Scientist: The target is a methyltransferase from Candidatus Curtissbacteria: MTPADRVIAEIEQNQAKTYLPIIGPEKGQVLVKMVKLVRPKLVVEVGTLVGYSALLIAKHLPDAGRVVTFEIDREVAKIAKKNIEIAGFSHKIDLIVGDAKKTLGRIGKQVDLLFLDAAKEEYLAYLKLVEPLLRKKAVVVADNVKIFADDVSDFLEYVRYSGKYNSEVFDFGQDAVEVSIKL

The starting design is a 92-residue minibinder: MRFEKLPFGEMSDEELRRVFSEIMEDLRELEEEIETAPKVKGHLKTLRQFEEVLGRLSVVVWGNPDLEELLKEAGELFKKAMSVYLEKRAQE

Predicted starting complex, target first:
């Protein structure tokens, strides 16, 4: 079992034992599937928390692939950085601490996959900031689109009905993940 | 909300126990408010604030078994309040 597998399993055990708002192993399979299909050179994640999804993405990246992940809370970012280091993925995951609306400009490169899992009311704003960098057929994955549907309604309307994306929902009962492919 | 600006990482275990007690009481009250309200529009914002606060606490209490147990209890109350909200919203 790799160091990354051990860290991922430990985070999942912590969620099962107590409370931790990660995407989790079930919904996380949608994210894994998209990473495998897209084979991204660059993934952008908004909302690092303890690093669970960043590790899950990095584990399935092609050799040259990278993750840039954004976390606003400095204390939370310290935990994520430690997890990334223990997992052995410091060379594949760049963690940027700060407000994503101010720091997303540091990307500077074409984005193949965008994962949204931070402030729900800001999903559309985050998408709009990254959208000029999204390649044709890039994938946007958004967590919590059922449980917080009212908060993400502008984002859902945009990806479903603007004509700019082909969008699909993966429903898990109490929550869902939206997957949107840029046309 | 009254927990948002608290410096959890600087608080003693006893102070954190008090915070958890207050969070759990507030979550029980929120569940009742959702249950009795004619509509549930304002309640999602409050639930989102509790989710954020519990997420911050999950980092702070990491590796402390006694406080992790309180986080579990608060998390169960949060999940119950969210479930009541979702069921009521589905009826609207």
């Amino acid at each position: 079992m790799t160091p990354a597998d051990r860290v991922i399993a430990e985070i999942e055990q912590n969620q099962a034992k107590t409370y931790l708002p990660i995407i989790g192993p079930e919904k996380g399979q949608v994210l894994v599937k998209m990473v495998k299909l897209v084979r991204p050179k660059l993934v952008v994640e908004v909302g690092t928390l303890v690093g669970y999804s960043a590790l899950l993405i990095a584990k399935h990246l092609p050799d040259a692939g990278r993750v840039v992940t954004f976390e606003i809370d400095r204390e939370v970012a310290k935990i994520a950085k430690k997890n990334i280091e223990i997992a052995g993925f410091s060379h594949k995951i760049d963690l940027i601490v700060g407000d994503a609306k101010k720091t997303l400009g540091r990307i500077g490169k074409q984005v193949d996959l965008l994962f949204l899992d931070a402030a729900k009311e800001e999903y559309l704003a985050y998408l709009k900031l990254v959208e000029p960098l999204l390649r044709k057929k890039a994938v946007v994955v958004a967590d919590n689109v059922k449980i917080f549907a009212d908060d993400v309604s502008d984002f859902l309307e945009y990806v479903r009905y603007s004509g700019k994306y082909n969008s699909e929902v993966f429903d898990f009962g109490q929550d869902a993940v939206e997957v949107s492919i840029k046309l | 909300m009254r927990f948002e600006k608290l410096p959890f990482g600087e608080m003693s275990d006893e102070e954190l126990r008090r915070v958890f007690s207050e969070i759990m009481e507030d979550l029980r009250e929120l569940e009742e408010e959702i249950e009795t309200a004619p509509k549930v529009k304002g309640h999602l914002k409050t639930l989102r604030q509790f989710e954020e606060v519990l997420g911050r606490l999950s980092v702070v209490v990491w590796g402390n078994p006694d406080l992790e147990e309180l986080l579990k209890e608060a998390g169960e109350l949060f999940k119950k309040a969210m479930s009541v909200y979702l069921e009521k919203r589905a009826q609207e």

Colleague: All structures and binding effects here are model predictions, so experiments might show something different.

Scientist: How does changing the binder's Lys79 to Glu affect the thermodynamic favourability of binding?

Colleague: It is predicted to go up, and this becomes the working design. Lys79, in helix 3, rests against the target's Tyr19, whereas Glu only grazes it. That reduced contact doesn't explain the gain.

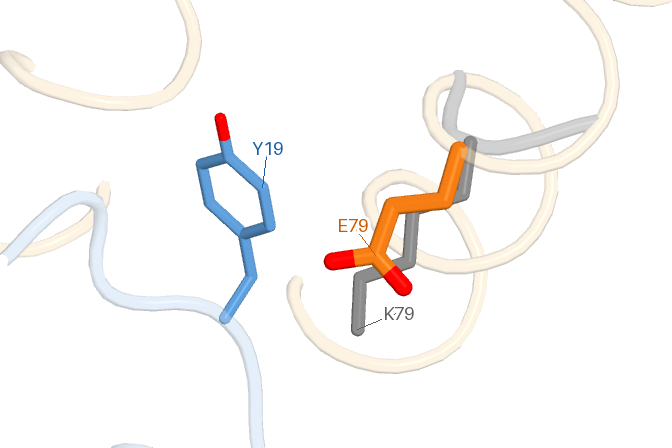
Binder Lys79 to Glu beside target Tyr19, with the old side chain gray, the new one orange and the target blue. Only one of the repeated predictions is pictured each time, with dashes for its possible hydrogen bonds; the discussion ignores those that don't recur across predictions.

Scientist: True or false: the Glu51 to Arg variant binds less tightly than the working design.

Colleague: True, far less tightly in the prediction, so it is set aside. Glu51, in helix 2, lies against the target's Phe148, but with Arg no reliable bound arrangement emerges. The charge reversal may be unfavourable near the target's Lys120.

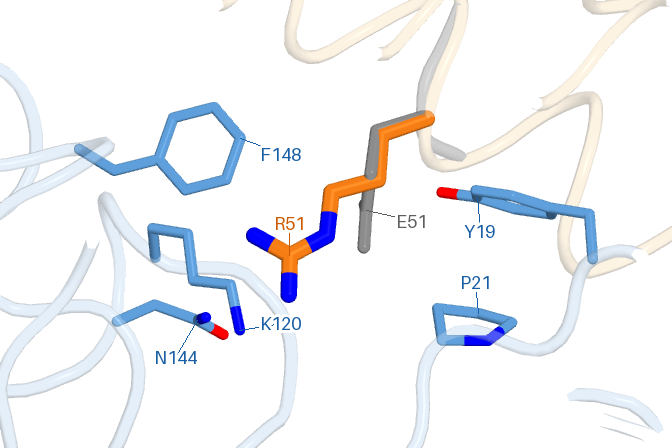
Glu51 to Arg, overlaid on the earlier pose, with target Pro21, Lys120 and Phe148.

Scientist: Should a design combining Glu51 to Arg, Glu68 to Gln and Phe78 to Tyr be considered a gain-of-binding variant?

Colleague: Yes, it gains predicted binding, and all three substitutions carry forward. Arg51 lies against the target's Phe148, despite the like charge of nearby Lys120. In helix 3, Gln68 keeps a backbone hydrogen bond with target Thr18, packs against it and adds a hydrogen bond to Asn14. Tyr78 meets target Tyr19 as Phe did. The binder's Arg48 also gains contact with Lys120, while its Lys72 loses a backbone hydrogen bond with Thr18. Since Arg51 alone fares badly, its effect seems to depend on its companions, but no single substitution can take the credit.

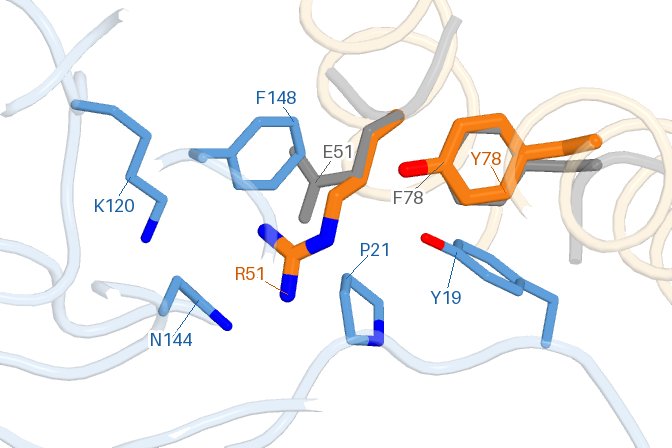
Glu51 to Arg and Phe78 to Tyr, with target Tyr19, Lys120 and Phe148.

Scientist: Should the Gln68 to Leu variant bind worse than the working design?

Colleague: Yes, it is expected to bind far worse, so Gln stays. Gln68 engages the target's Asn14 and Thr18, while the Leu design cannot be placed with confidence. Leucine's side chain cannot hydrogen bond, and both Glu and Gln are tolerated, which suggests a preference for polarity here.

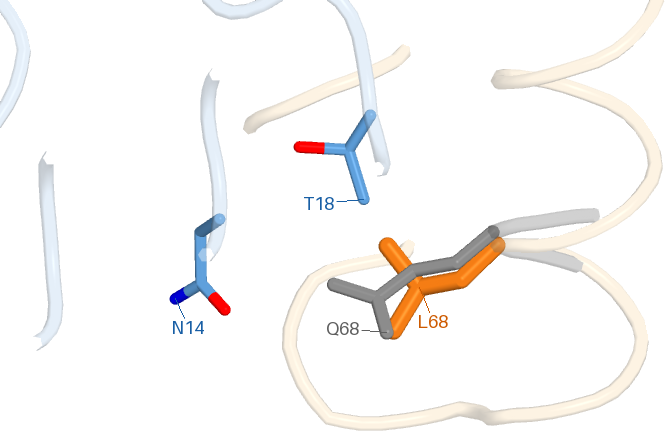
Gln68 to Leu, with target Asn14 and Thr18.

Scientist: Is binding diminished in the Val59 to Asn variant?

Colleague: Yes, predicted binding is greatly diminished, and Val is retained. From helix 2, Val59 nestles against the target's Val76 and Ile79. With Asn the complex is uncertain, probably because a polar amide gives up its water without finding partners on that hydrophobic patch.

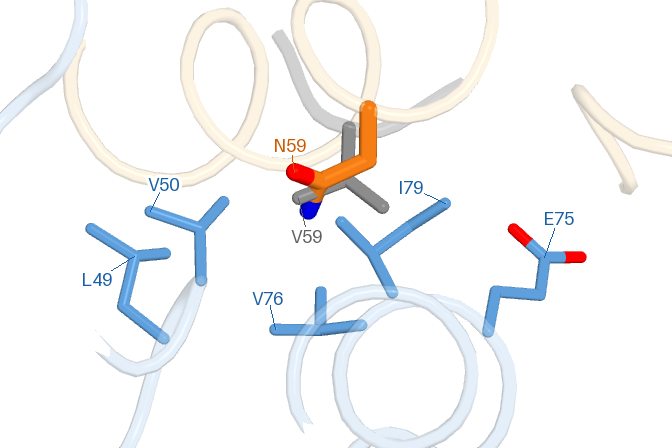
Val59 to Asn, with target Leu49, Val50, Val76 and Ile79.

Scientist: With Lys72 to Thr, does the binder become less sticky toward the target?

Colleague: Yes, much less sticky as modelled, so Lys remains. Lys72 reaches from helix 3 to the target's Thr18, and the Thr design has no dependable placement. A short, beta-branched side chain may lack the reach and suit the helix less well.

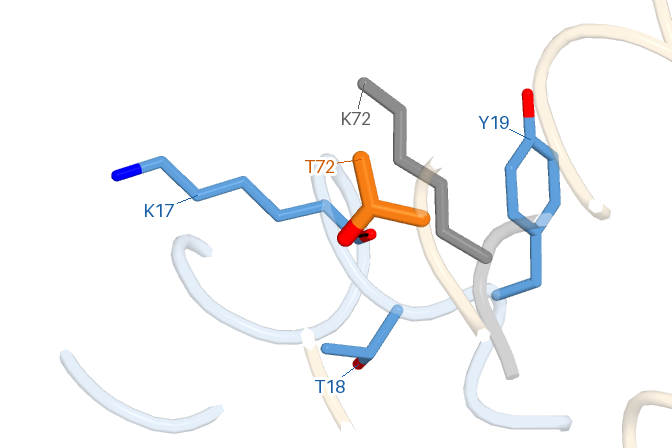
Lys72 to Thr, with target Lys17, Thr18 and Tyr19.

Scientist: What does Arg48 to Glu do to the favourability of binding?

Colleague: It goes down sharply in the prediction, and the working design keeps Arg. Arg48, in helix 2, forms salt bridges with the target's Glu121 and Asp151 and lies against its Lys120 and Phe148. Glu yields no convincing complex, plausibly because it brings a negative charge to those acidic residues.

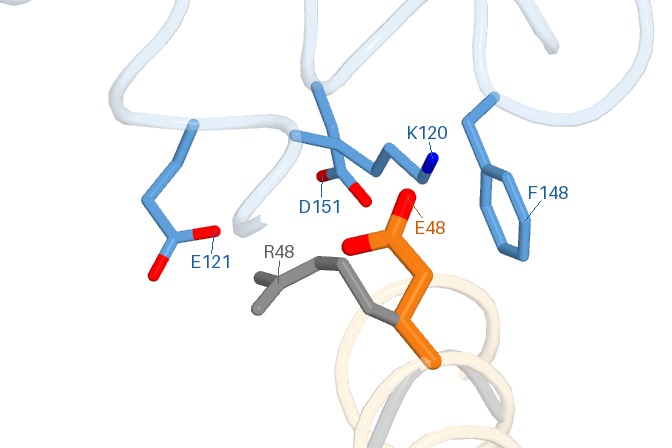
Arg48 to Glu, overlaid on the earlier pose, with target Lys120, Glu121, Phe148 and Asp151.

Scientist: True or false: Leu54 to Trp loosens binding relative to the working design.

Colleague: True, computed binding is far weaker, so Leu stays. Leu54, in helix 2, sits against the target's Tyr19. Trp leaves the binding arrangement unresolved, perhaps because its large ring system cannot fit where several binder residues already surround that tyrosine.

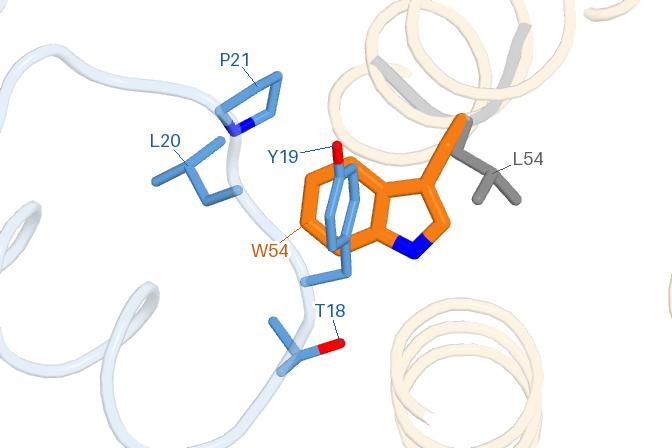
Leu54 to Trp, overlaid on the earlier pose, with target Thr18, Tyr19, Leu20 and Pro21.

Scientist: Does Ser58 to Ala count as a gain-of-binding substitution?

Colleague: Yes, it is predicted to gain binding and joins the working design. Ser58, in helix 2, brushes the target's Tyr19, Leu20 and Pro21, and Ala still skims the first two. The binder's Arg51 gains contact with Pro21, while its Gln68 loses the hydrogen bond to Asn14, so that bond seems dispensable. Alanine may help by favouring the helix and removing a hydroxyl from largely nonpolar surroundings.

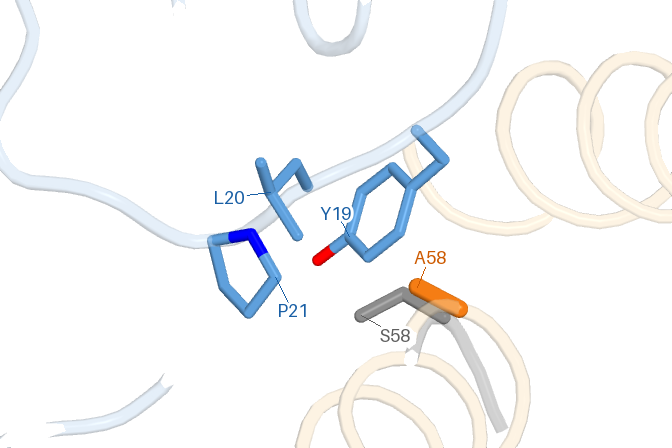
Ser58 to Ala, with target Tyr19, Leu20 and Pro21.

Scientist: In deciding what to keep, should we expect Gly55 to Leu to bind worse?

Colleague: Yes, far worse by prediction, so we keep Gly. Gly55, in helix 2, only grazes the target's Tyr19, Pro21 and Leu49, while Leu presses against the last two. Elsewhere, contacts form with target Ala16, Glu75 and Ile79. However, the binder loses Arg56's salt bridge to target Asp73, Arg48's contact with Lys120 and Arg89's hydrogen bond to the Lys146 backbone. The added bulk may shift the binder, costing more than the new contacts repay.

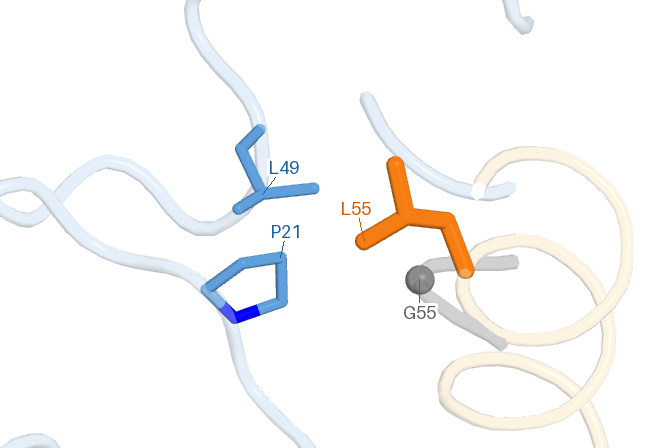
Gly55 to Leu, with target Pro21 and Leu49.

Scientist: Does Arg51 to Lys diminish binding?

Colleague: Yes, modelled binding falls steeply, and Arg stays. Arg51 touches the target's Pro21 and Phe148, whereas the Lys design finds no trustworthy fit. Both are positive, so charge alone cannot explain it. Arginine's flat guanidinium group may pack well enough in this design to offset repulsion from target Lys120, where lysine's amine cannot.

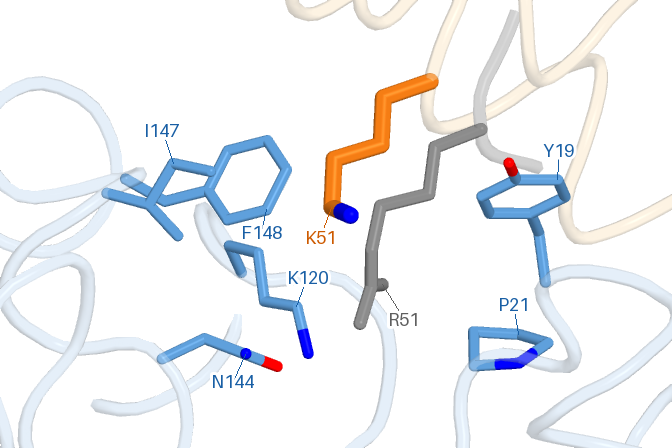
Arg51 to Lys, with target Pro21, Lys120 and Phe148.

Scientist: Does Val60 to Ala make the binder less sticky?

Colleague: No, it is predicted to be stickier, and this becomes the working design. Neither residue at this helix 2 position makes lasting contact with the target. The binder's nearby Trp62 gains contact with target Ile79, so the benefit may be indirect.

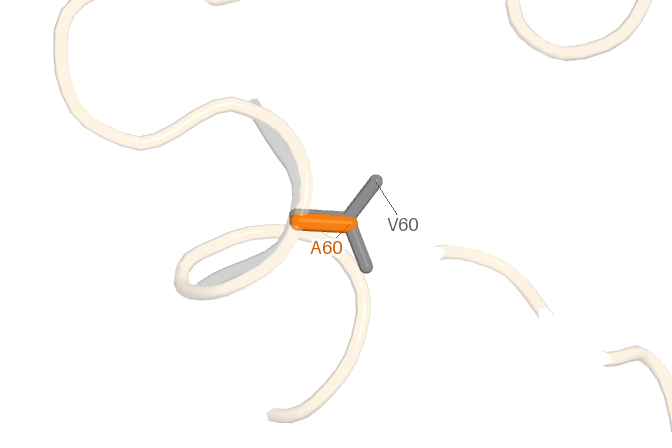
Val60 to Ala, with no target residue close enough to draw.

Scientist: How is the favourability of binding affected by Leu54 to Gln?

Colleague: It drops a long way in the prediction, so Leu is retained. Leu covers the target's Tyr19, but with Gln the binder's position is uncertain. Taken with the Trp result, this suggests the site needs both hydrophobicity and moderate size.

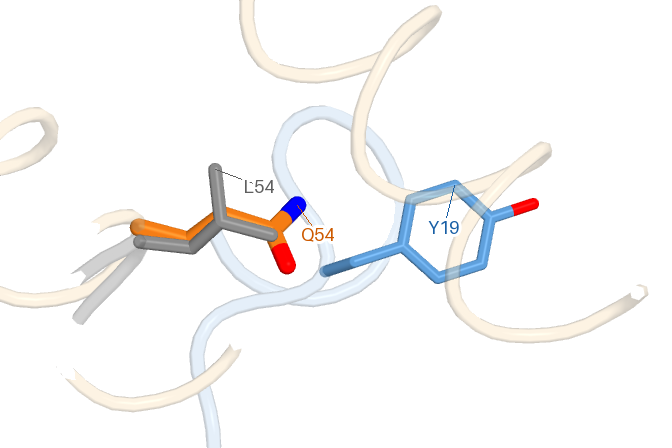
Leu54 to Gln, with target Tyr19.

Scientist: True or false: the Glu4 to Met variant binds less tightly than the working design.

Colleague: False; predicted binding is roughly equal, and it isn't adopted. Neither side chain at this loop position consistently reaches the target. The binder's Arg89 trades its hydrogen bond to the target's Lys146 backbone for a salt bridge with Asp150, with no apparent net effect.

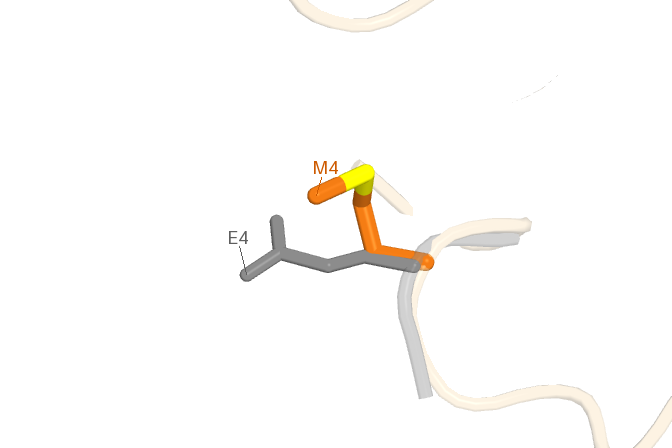
Glu4 to Met, with no target residue near enough to show.

Scientist: Should Gln91 to Arg be considered a gain-of-binding variant?

Colleague: No, its computed effect is neutral, so Gln stays. This helix 3 position has no sustained target contact before or after, which fits that outcome.

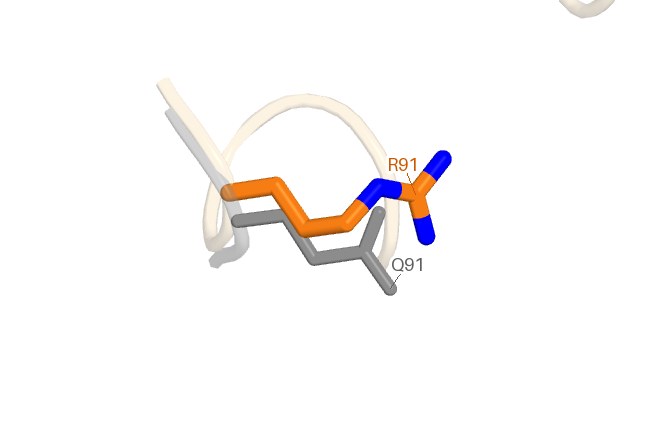
Gln91 to Arg, with no target residue within drawing range.

Scientist: Which design is best overall?

Colleague: The one carrying Glu51 to Arg, Ser58 to Ala, Val60 to Ala, Glu68 to Gln, Phe78 to Tyr and Lys79 to Glu. Its interface is confidently modelled, and it is predicted to bind far better than the starting design. Its sequence is: MRFEKLPFGEMSDEELRRVFSEIMEDLRELEEEIETAPKVKGHLKTLRQFREVLGRLAVAVWGNPDLQELLKEAGELYEKAMSVYLEKRAQE

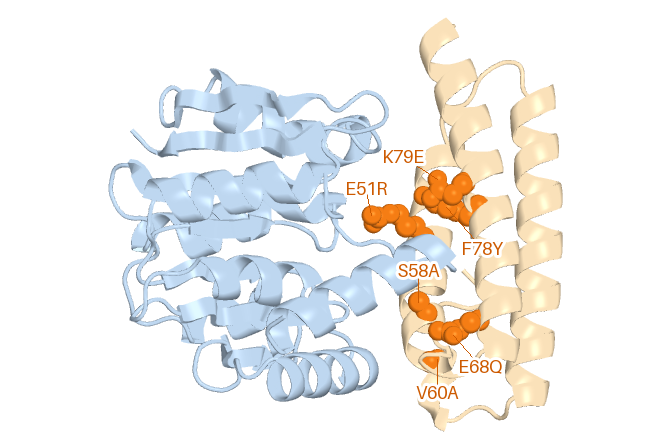
The whole final complex, with the target pale blue, the binder pale orange and side chains that differ from the start as orange spheres.

Scientist: What does this target want from a binder?

Colleague: The predictions favour a positive side chain at binder position 48, facing target Glu121 and Asp151, and moderately sized hydrophobic ones at 54, against Tyr19, and 59, against Val76 and Ile79. Beside target Thr18, they favour a polar residue at 68 and a long one at 72. Small residues suit 55, 58 and 60. Arg suits 51, though that is seen only alongside Gln68 and Tyr78.

The binder's Leu44, Trp62, Leu71 and Met82 supply further packing, its Arg56 pairs with target Asp73, and its Arg89 hydrogen bonds to the target backbone, although alternatives at those positions are untested.

The predictions argue against a negative charge at 48, Lys at 51, polar amides at 54 or 59, extra bulk at 54 or 55, a hydrophobic replacement at 68 and a short, branched side chain at 72.